A binder for the HEAT repeat domain-containing protein of Anabaena variabilis must cover a chemically mixed, largely helical surface. Exposed phenylalanines lie among small serines and alanines, polar asparagines and charged side chains. The problem is to bury the nonpolar patches without crowding the surface or depriving polar groups of their partners.

The target sequence, possibly one domain of the protein, is: GTEAAIPGLLELLKDSESNVRSSAAFALVRIGTEAAIPGLLELLKDSESNVRSSAAFALGNIGTEAAIPGLLELLKDSESNVRSSAAFALVRIGTEAAIPGLLELLKDSESNVRSSAAFALG

The starting design, a 69-residue minibinder, is: MSVLERASRYRNPRELMELMEEVPDEYGERIEEMAEGGESVEELKKELREFYRIMMRIWRRFQRALRRQ

In silico complex, binder last:
Amino acid sequence: GTEAAIPGLLELLKDSESNVRSSAAFALVRIGTEAAIPGLLELLKDSESNVRSSAAFALGNIGTEAAIPGLLELLKDSESNVRSSAAFALVRIGTEAAIPGLLELLKDSESNVRSSAAFALG
Amino acid sequence: MSVLERASRYRNPRELMELMEEVPDEYGERIEEMAEGGESVEELKKELREFYRIMMRIWRRFQRALRRQ
């Protein structure tokens, strides 16, 4: 069954190619398994921004409160897509802890981040 | 209606966000079926790359919709 596929997907979270790590993170959202959460949390600190964004999206869709500390850090990430993805993930989780960080994003230097923050708070 | 057809028709940022939340269900199930069927790691990666491309297309459309509201 689906349990047989999980170890292979978990290994792909550590693949050398960033697009593969990102895609594996997206695929693991459907499974929603606690087994994926540690690997996804590691990806919030990945060197590649597309991986950090994908991990944030995945963890937000899973809805795990375990992701909140890492996602709060990503609200200050150097890359605008990461800041936007973290904002959406935190709103999806539904934590009041995100509100101060989201309010700061309304003043972000990038217009897409300001729009994302407004959408997230609306 | 397929994911891509919905992506081309949806203009509301909320609808596009909901679509991005649904796409992993469709493609995740496909990936699980391929893995259960014994598909090679290379075949799984090929499908994962297509999945990534689709998610990025929807994400870019969502970002455009946000700029227009």

All structures and binding effects described here are computed, and none has been measured. The binder meets the target through its second and third helices. Each mutant is made from the running best, initially the starting design, and compared with it; mutations are carried forward only when the mutant takes its place.

## Mutant 1: L48Y

Predicted binding deteriorates sharply after L48Y. Leu48, in the binder's third helix, rests against target Ser23 and hydrogen bonds to it through the backbone. With tyrosine, the complex cannot be modelled reliably, so the new contacts are unknown. The larger, rigid ring plausibly lacks room.

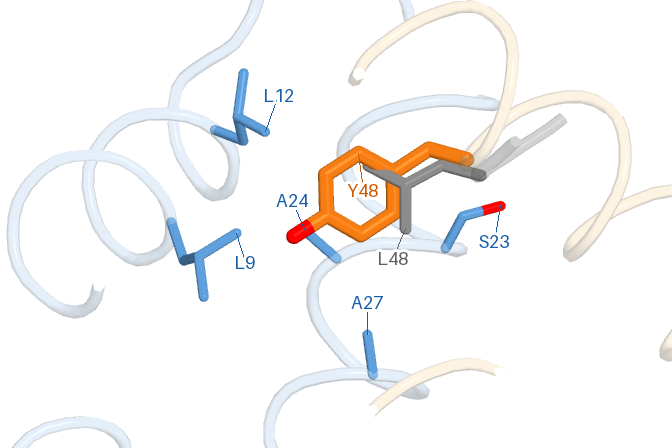
L48Y near target Leu9, Leu12, Ser23, Ala24 and Ala27, with the old side chain gray, the new one orange and target residues blue. Throughout, dashed lines are the polar contacts of just the one model drawn; the description keeps to bonds found in a majority of the models.

## Mutant 2: L48I

For L48I, the prediction is that binding is down. Again no dependable binding geometry emerges to replace the leucine's contact with target Ser23. Isoleucine matches leucine in size but branches nearer the backbone, which suggests that shape matters here as well as volume.

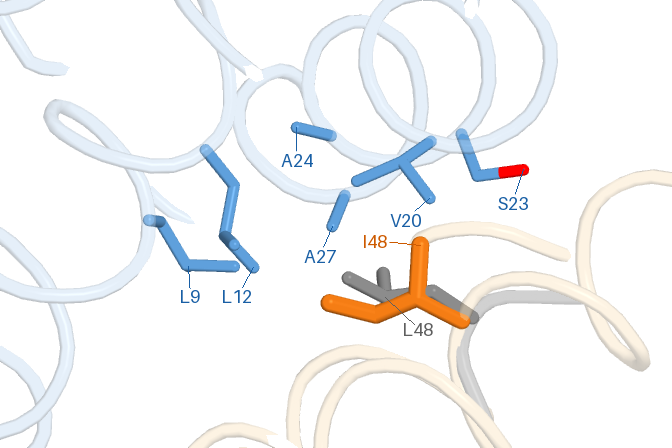
L48I near target Leu12, Val20, Ser23 and Ala24.

## Mutant 3: F62M+L66K

The computed consequence of F62M+L66K is greatly weakened binding. Late in the third helix, binder Phe62 meets target Phe88 and Phe119, while Leu66 covers Ser115, Ser116 and Phe119. The mutant's placement is uncertain. Removing a ring and adding a charge could each disturb this nonpolar patch, and their effects cannot be separated.

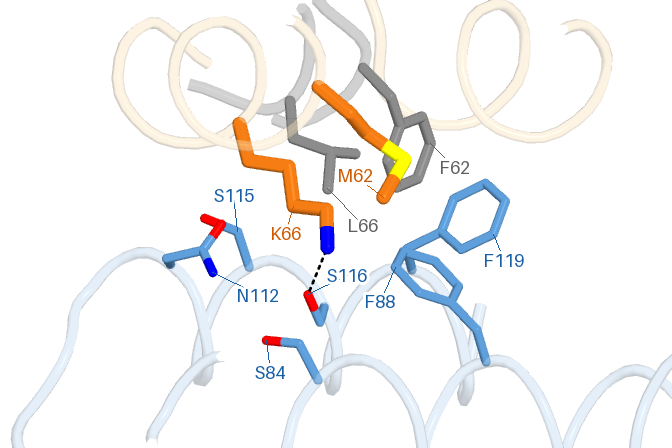
F62M+L66K near target Phe88, Ser115, Ser116 and Phe119.

## Mutant 4: P24R

Modelled binding deteriorates after P24R. Pro24, in the binder's second helix, touches target Val29. Arginine retains that contact and hydrogen bonds to Asn61, but binder Met20, Glu21 and Glu32 lose interactions with target Phe57, Arg92 and Arg30, respectively. Accommodating the charged group may cost more than its hydrogen bond returns.

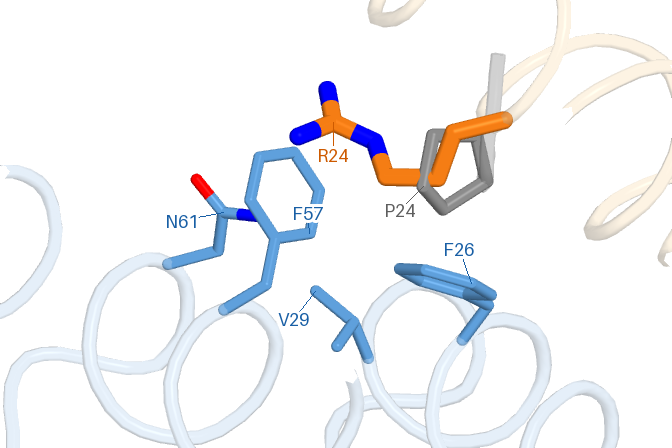
P24R near target Phe26, Val29, Phe57 and Asn61.

## Mutant 5: V3I+E29K

With V3I+E29K, predicted binding is up, and this mutant becomes the running best. Position 3, in the first helix, makes no lasting target contact as either residue. In the second helix, Lys29 lies against target Arg30 as Glu29 did. The contacts do not explain the gain, which cannot be assigned to either mutation.

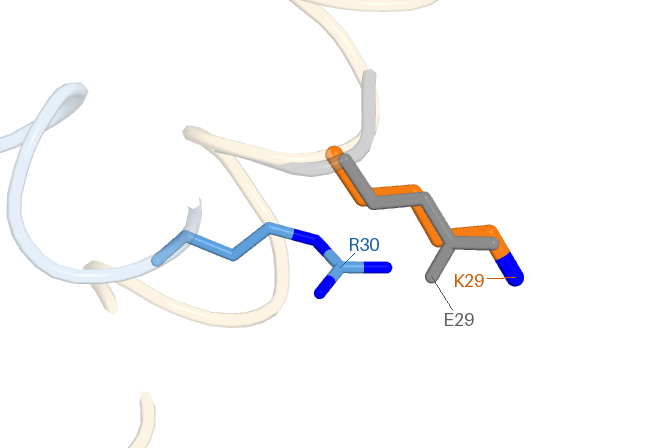
E29K beside target Arg30.

## Mutant 6: R67E

The expected consequence of R67E is preserved binding, and the running best stands. Arg67, near the binder's C terminus, only grazes target Ser111, Asn112 and Ser115. Glutamate hydrogen bonds to Ser111 and the backbone of Asn112. Such peripheral bonds probably gain little over bonds to water.

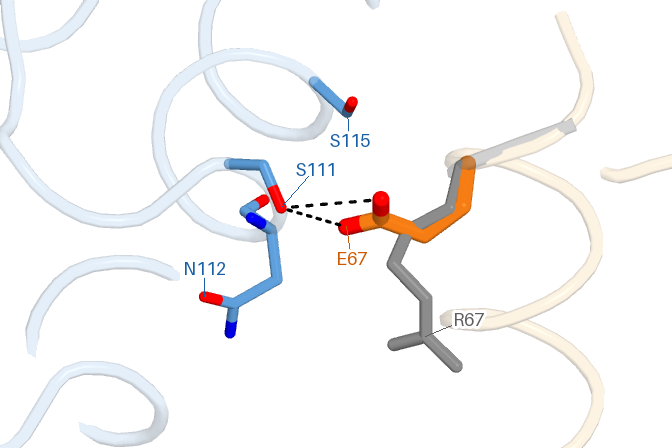
R67E near target Ser111, Asn112 and Ser115.

## Mutant 7: V41F+Y52S

Computed binding deteriorates markedly after V41F+Y52S, both in the third helix. Val41 hardly reaches target Leu12, whereas phenylalanine contacts Gly8 and Leu12. Binder Tyr52 lies against target Asn19 and Ser22 and hydrogen bonds to Asn50. Serine bonds to Asn19, Ser22 and, through its backbone, Ser23, but misses Asn50; binder Met56 also leaves target Phe26. Losing the tyrosine may be costly, although crowding by Phe41 cannot be excluded.

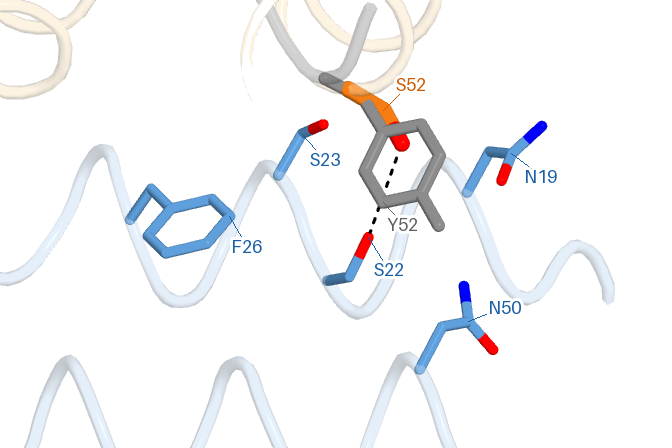
Y52S near target Asn19, Ser22, Ser23, Phe26 and Asn50.

## Mutant 8: F62Y

For F62Y, predicted binding is far down. Binder Phe62 touches both target Phe88 and Phe119, but tyrosine keeps only Phe88. New contacts from binder Met20 to Phe88 and Trp59 to Ser85 do not compensate. The added hydroxyl is the likely difficulty, since burying it among aromatic rings would strip it of water.

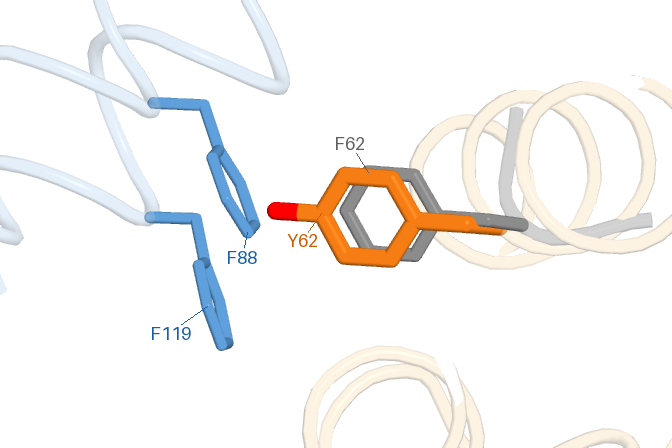
F62Y near target Phe88 and Phe119.

## Mutant 9: Y52F

The modelled consequence of Y52F is weakened binding. Phenylalanine still lies against target Asn19 and Ser22 and touches Asn50, but cannot hydrogen bond to it. A backbone bond to Ser23 appears, as does a bond from binder Gln63 to target Asn112. Because only the hydroxyl is removed, its bond to Asn50, also absent with serine, seems valuable.

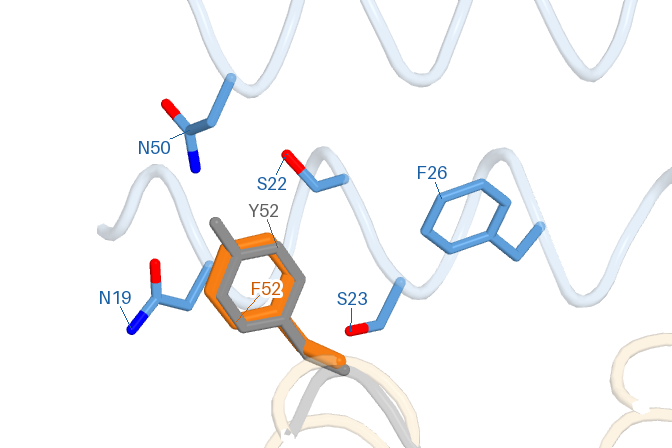
Y52F near target Asn19, Ser22, Ser23 and Asn50.

## Mutant 10: F51M+Q63M

Predicted binding improves after F51M+Q63M, and both third-helix mutations enter the running best. Met51 keeps the phenylalanine's contacts with target Phe26 and Ala27 and adds Ser23. Met63 settles against target Asn112, which Gln63 only brushed, and binder Trp59 gains target Asn81. Flexible nonpolar side chains may follow this surface more closely, though neither mutation is tested alone.

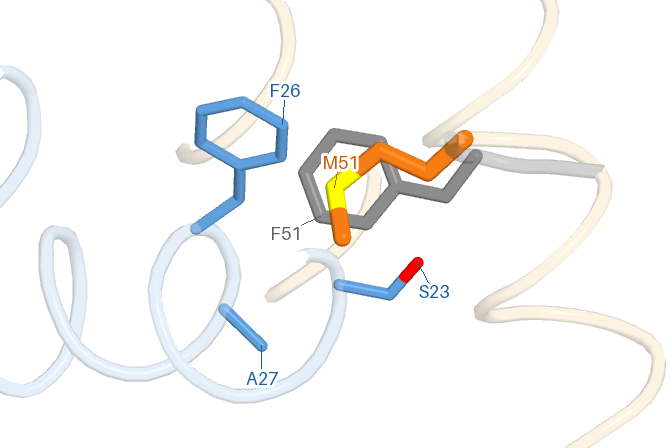
F51M near target Ser23, Phe26 and Ala27.

## Mutant 11: R67G

With R67G, computed binding is flat, and the mutation is not kept. In the current running best, Arg67 hydrogen bonds to target Asn112; glycine gives this up and only skims Ser115. Together with the glutamate result, this suggests that the side chain contributes little.

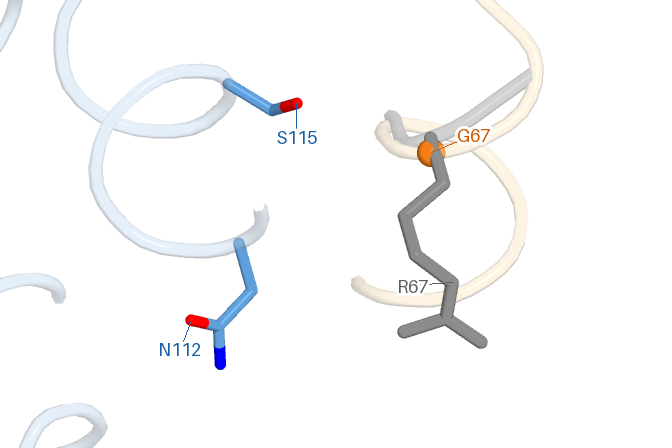
R67G near target Asn112 and Ser115.

## Mutant 12: P24E+E32N

The predicted consequence of P24E+E32N is much weaker binding. Binder Pro24 now touches target Phe26; glutamate adds Val29, Phe57 and a hydrogen bond to Asn61. Further along the second helix, Asn32 keeps target Thr2 and gains Ala5 and Ile31, but forfeits the salt bridge from Glu32 to Arg30. Binder Met17 gains Phe57, while Met55, Trp59 and Leu66 lose contacts. A charge among nonpolar residues, the broken salt bridge, or both may be responsible.

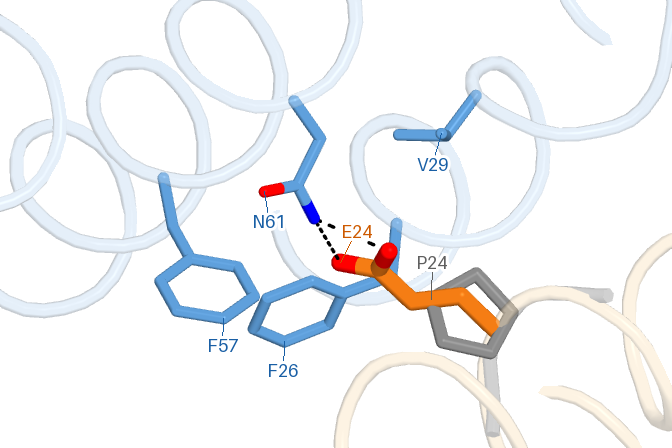
P24E near target Phe26, Val29, Phe57 and Asn61.

## Mutant 13: M17F+E43A

Modelled binding deteriorates after M17F+E43A. Met17, in the binder's second helix, contacts target Phe88; phenylalanine reaches Arg92 and Phe119 as well, and binder Tyr52 gains target Phe26. Position 43, in the third helix, stays clear of the target. These contacts do not account for the decline, which could arise from either mutation.

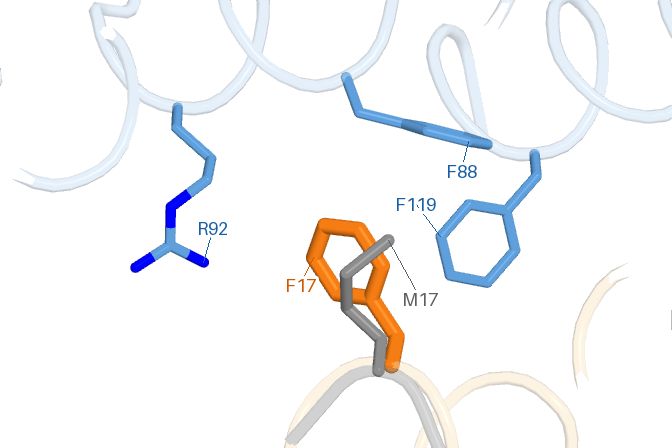
M17F near target Phe88, Arg92 and Phe119.

## Mutant 14: L48Y+R67I

For L48Y+R67I, expected binding is steeply down. Binder Leu48 and Arg67 engage target Ser23 and Asn112, respectively, but the mutant yields no trustworthy complex. L48Y is the probable cause, since it behaves similarly alone and position 67 tolerates other substitutions.

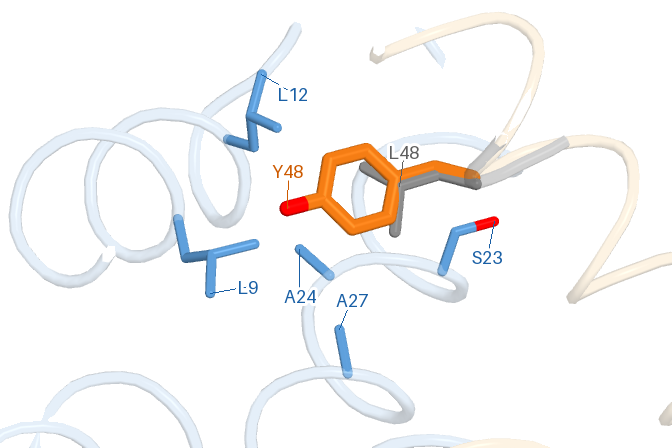
L48Y near target Leu9, Leu12, Ser23, Ala24 and Ala27.

## Mutant 15: D25E+L66I

The computed consequence of D25E+L66I is preserved binding, leaving the running best unchanged. In the second helix, the longer Glu25 forms a salt bridge with target Arg30, which Asp25 scarcely reaches, and binder Glu32 gains target Ile31. Ile66 covers target Ser115, Ser116 and Phe119 just as leucine does. The swap appears conservative, and the salt bridge brings no evident net benefit.

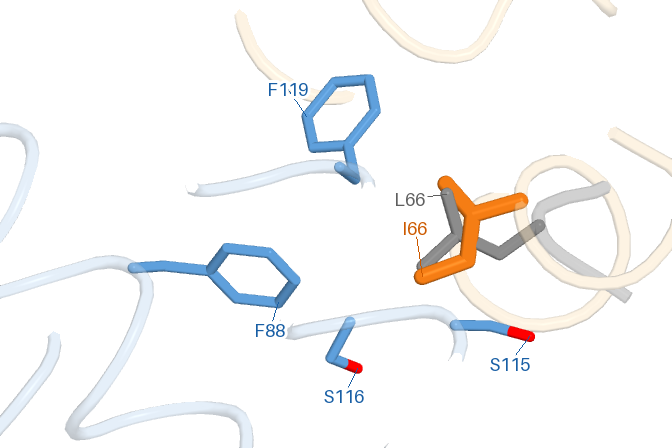
L66I near target Phe88, Ser115, Ser116 and Phe119.

## Mutant 16: P24M

Predicted binding improves after P24M, which joins the running best. Where proline touches only target Phe26, methionine spans Phe26, Val29, Phe57 and Asn61. Binder Met17 gains target Phe57 as Met55 loses it, binder Ile31 reaches Ala27, and Asp25 pairs with Arg30. Arginine and glutamate also reach Asn61, so the likely advantage of methionine is that it fills this mostly nonpolar space without a charge.

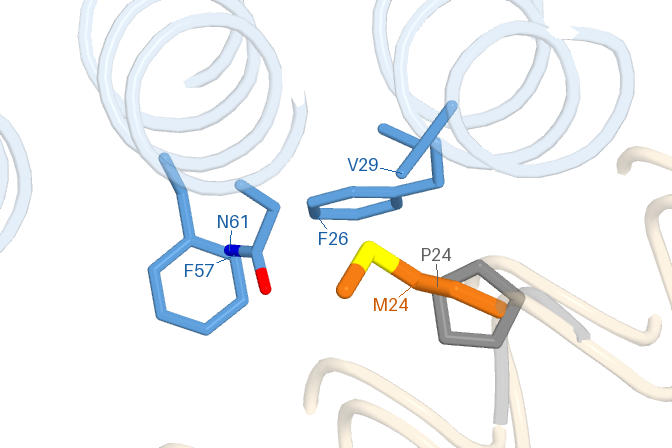
P24M near target Phe26, Val29, Phe57 and Asn61.

## Mutant 17: E36Y+F62L

With E36Y+F62L, modelled binding is flat, and neither mutation is retained. Glu36, late in the second helix, touches target Thr2; tyrosine adds Gly1 and hydrogen bonds to Thr2. Leu62 keeps target Phe88 but loses Phe119, while binder Met17 gains Phe119, Met63 gains Phe88 and Trp59 gains Ser85. Tyr62 also lacks the Phe119 contact, so leucine's nonpolar character may explain the milder result, unless gains elsewhere mask a loss.

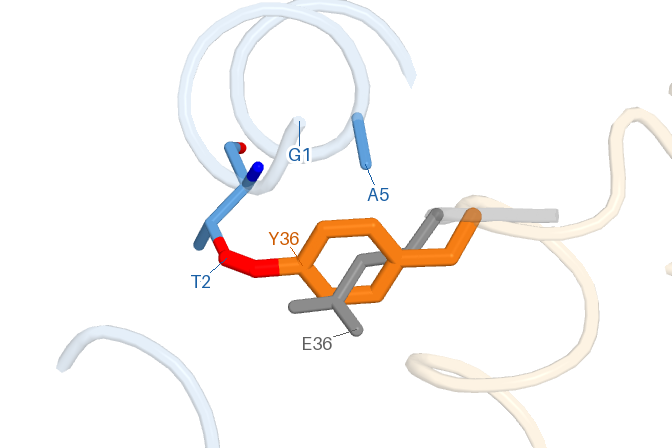
E36Y near target Gly1, Thr2 and Ala5.

## Mutant 18: M17Y

The expected consequence of M17Y is preserved binding, so methionine stays. Both side chains contact target Phe57 and Phe88. A ring is apparently acceptable here, which cautions against blaming bulk alone for the M17F+E43A result.

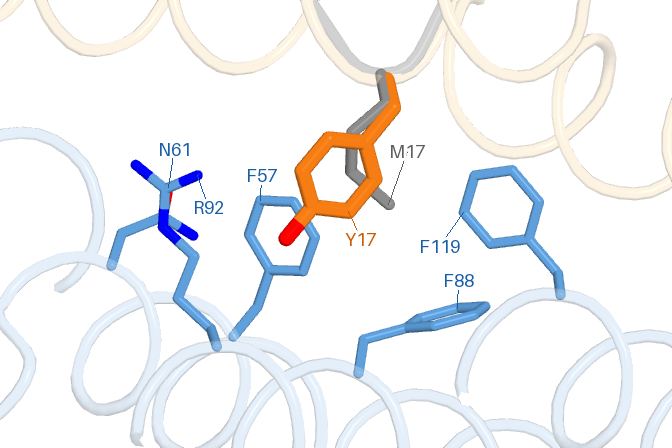
M17Y near target Phe57, Phe88, Arg92 and Phe119.

## Mutant 19: P13F

Computed binding deteriorates severely after P13F. Early in the binder's second helix, either residue touches target Phe119. However, binder Trp59 exchanges target Asn81 and Phe88 for Ser85, and binder Ile31 loses Ala27, while Leu66 gains a backbone hydrogen bond to Ser115. The larger ring, or the loss of proline's backbone constraint, may shift the helices on the target.

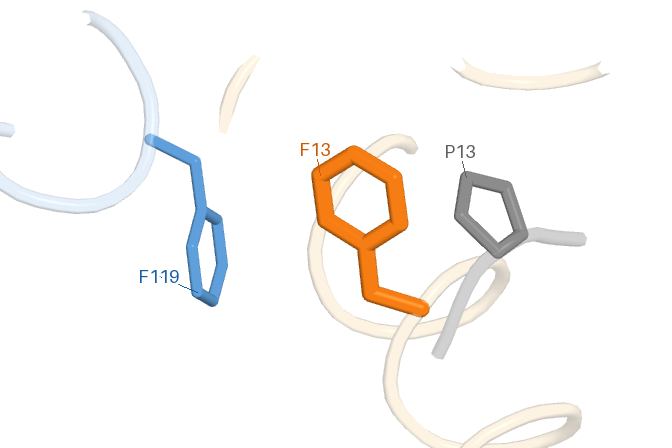
P13F beside target Phe119.

## The resulting design

The best design overall is mutant 16, which carries V3I+P24M+E29K+F51M+Q63M. It is predicted to bind far better than the starting design, and its interface is modelled with confidence.

Its sequence is: MSILERASRYRNPRELMELMEEVMDEYGKRIEEMAEGGESVEELKKELREMYRIMMRIWRRFMRALRRQ

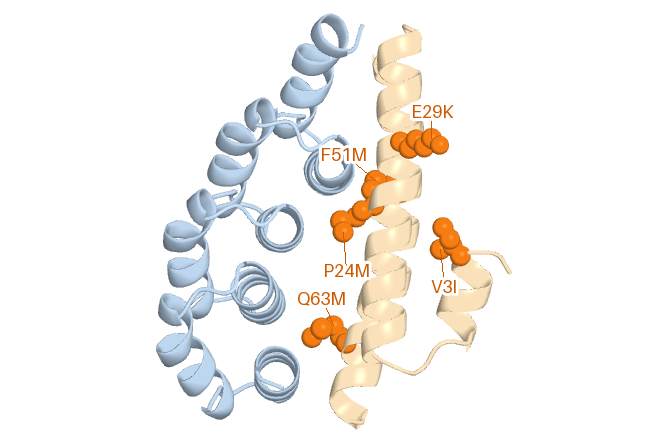
The final complex, with the target pale blue, the binder pale orange and side chains that differ from the start as orange spheres.

## What the target asks of a binder

The predictions favor nonpolar coverage of target Phe26, Phe57, Phe88 and Phe119, supplied by binder positions 13, 17, 20, 24, 51, 55, 56, 59, 62 and 66. Methionine is preferred at 24, and methionines at 51 and 63 are favored as a pair. Position 62 suits phenylalanine, or possibly leucine, and 66 an aliphatic side chain. Near target Ser23, the models call for leucine at 48 and for tyrosine at 52, whose hydroxyl reaches Asn50. Binder Glu21, Asp25, Lys45 and Arg49 form salt bridges with target Arg92, Arg30, Asp15 and Glu17, respectively, although their individual worth is untested. Position 67 is permissive.

The predictions disfavor tyrosine or isoleucine at 48, phenylalanine at 13, a hydroxyl at 62, loss of the hydroxyl at 52, and charge at 24. Lysine at 66 is suspect, but appears only in a double mutant. Extra hydrogen bonds alone do not reliably improve computed binding, which seems to depend more on a close, uncharged fit over the target's aromatic residues.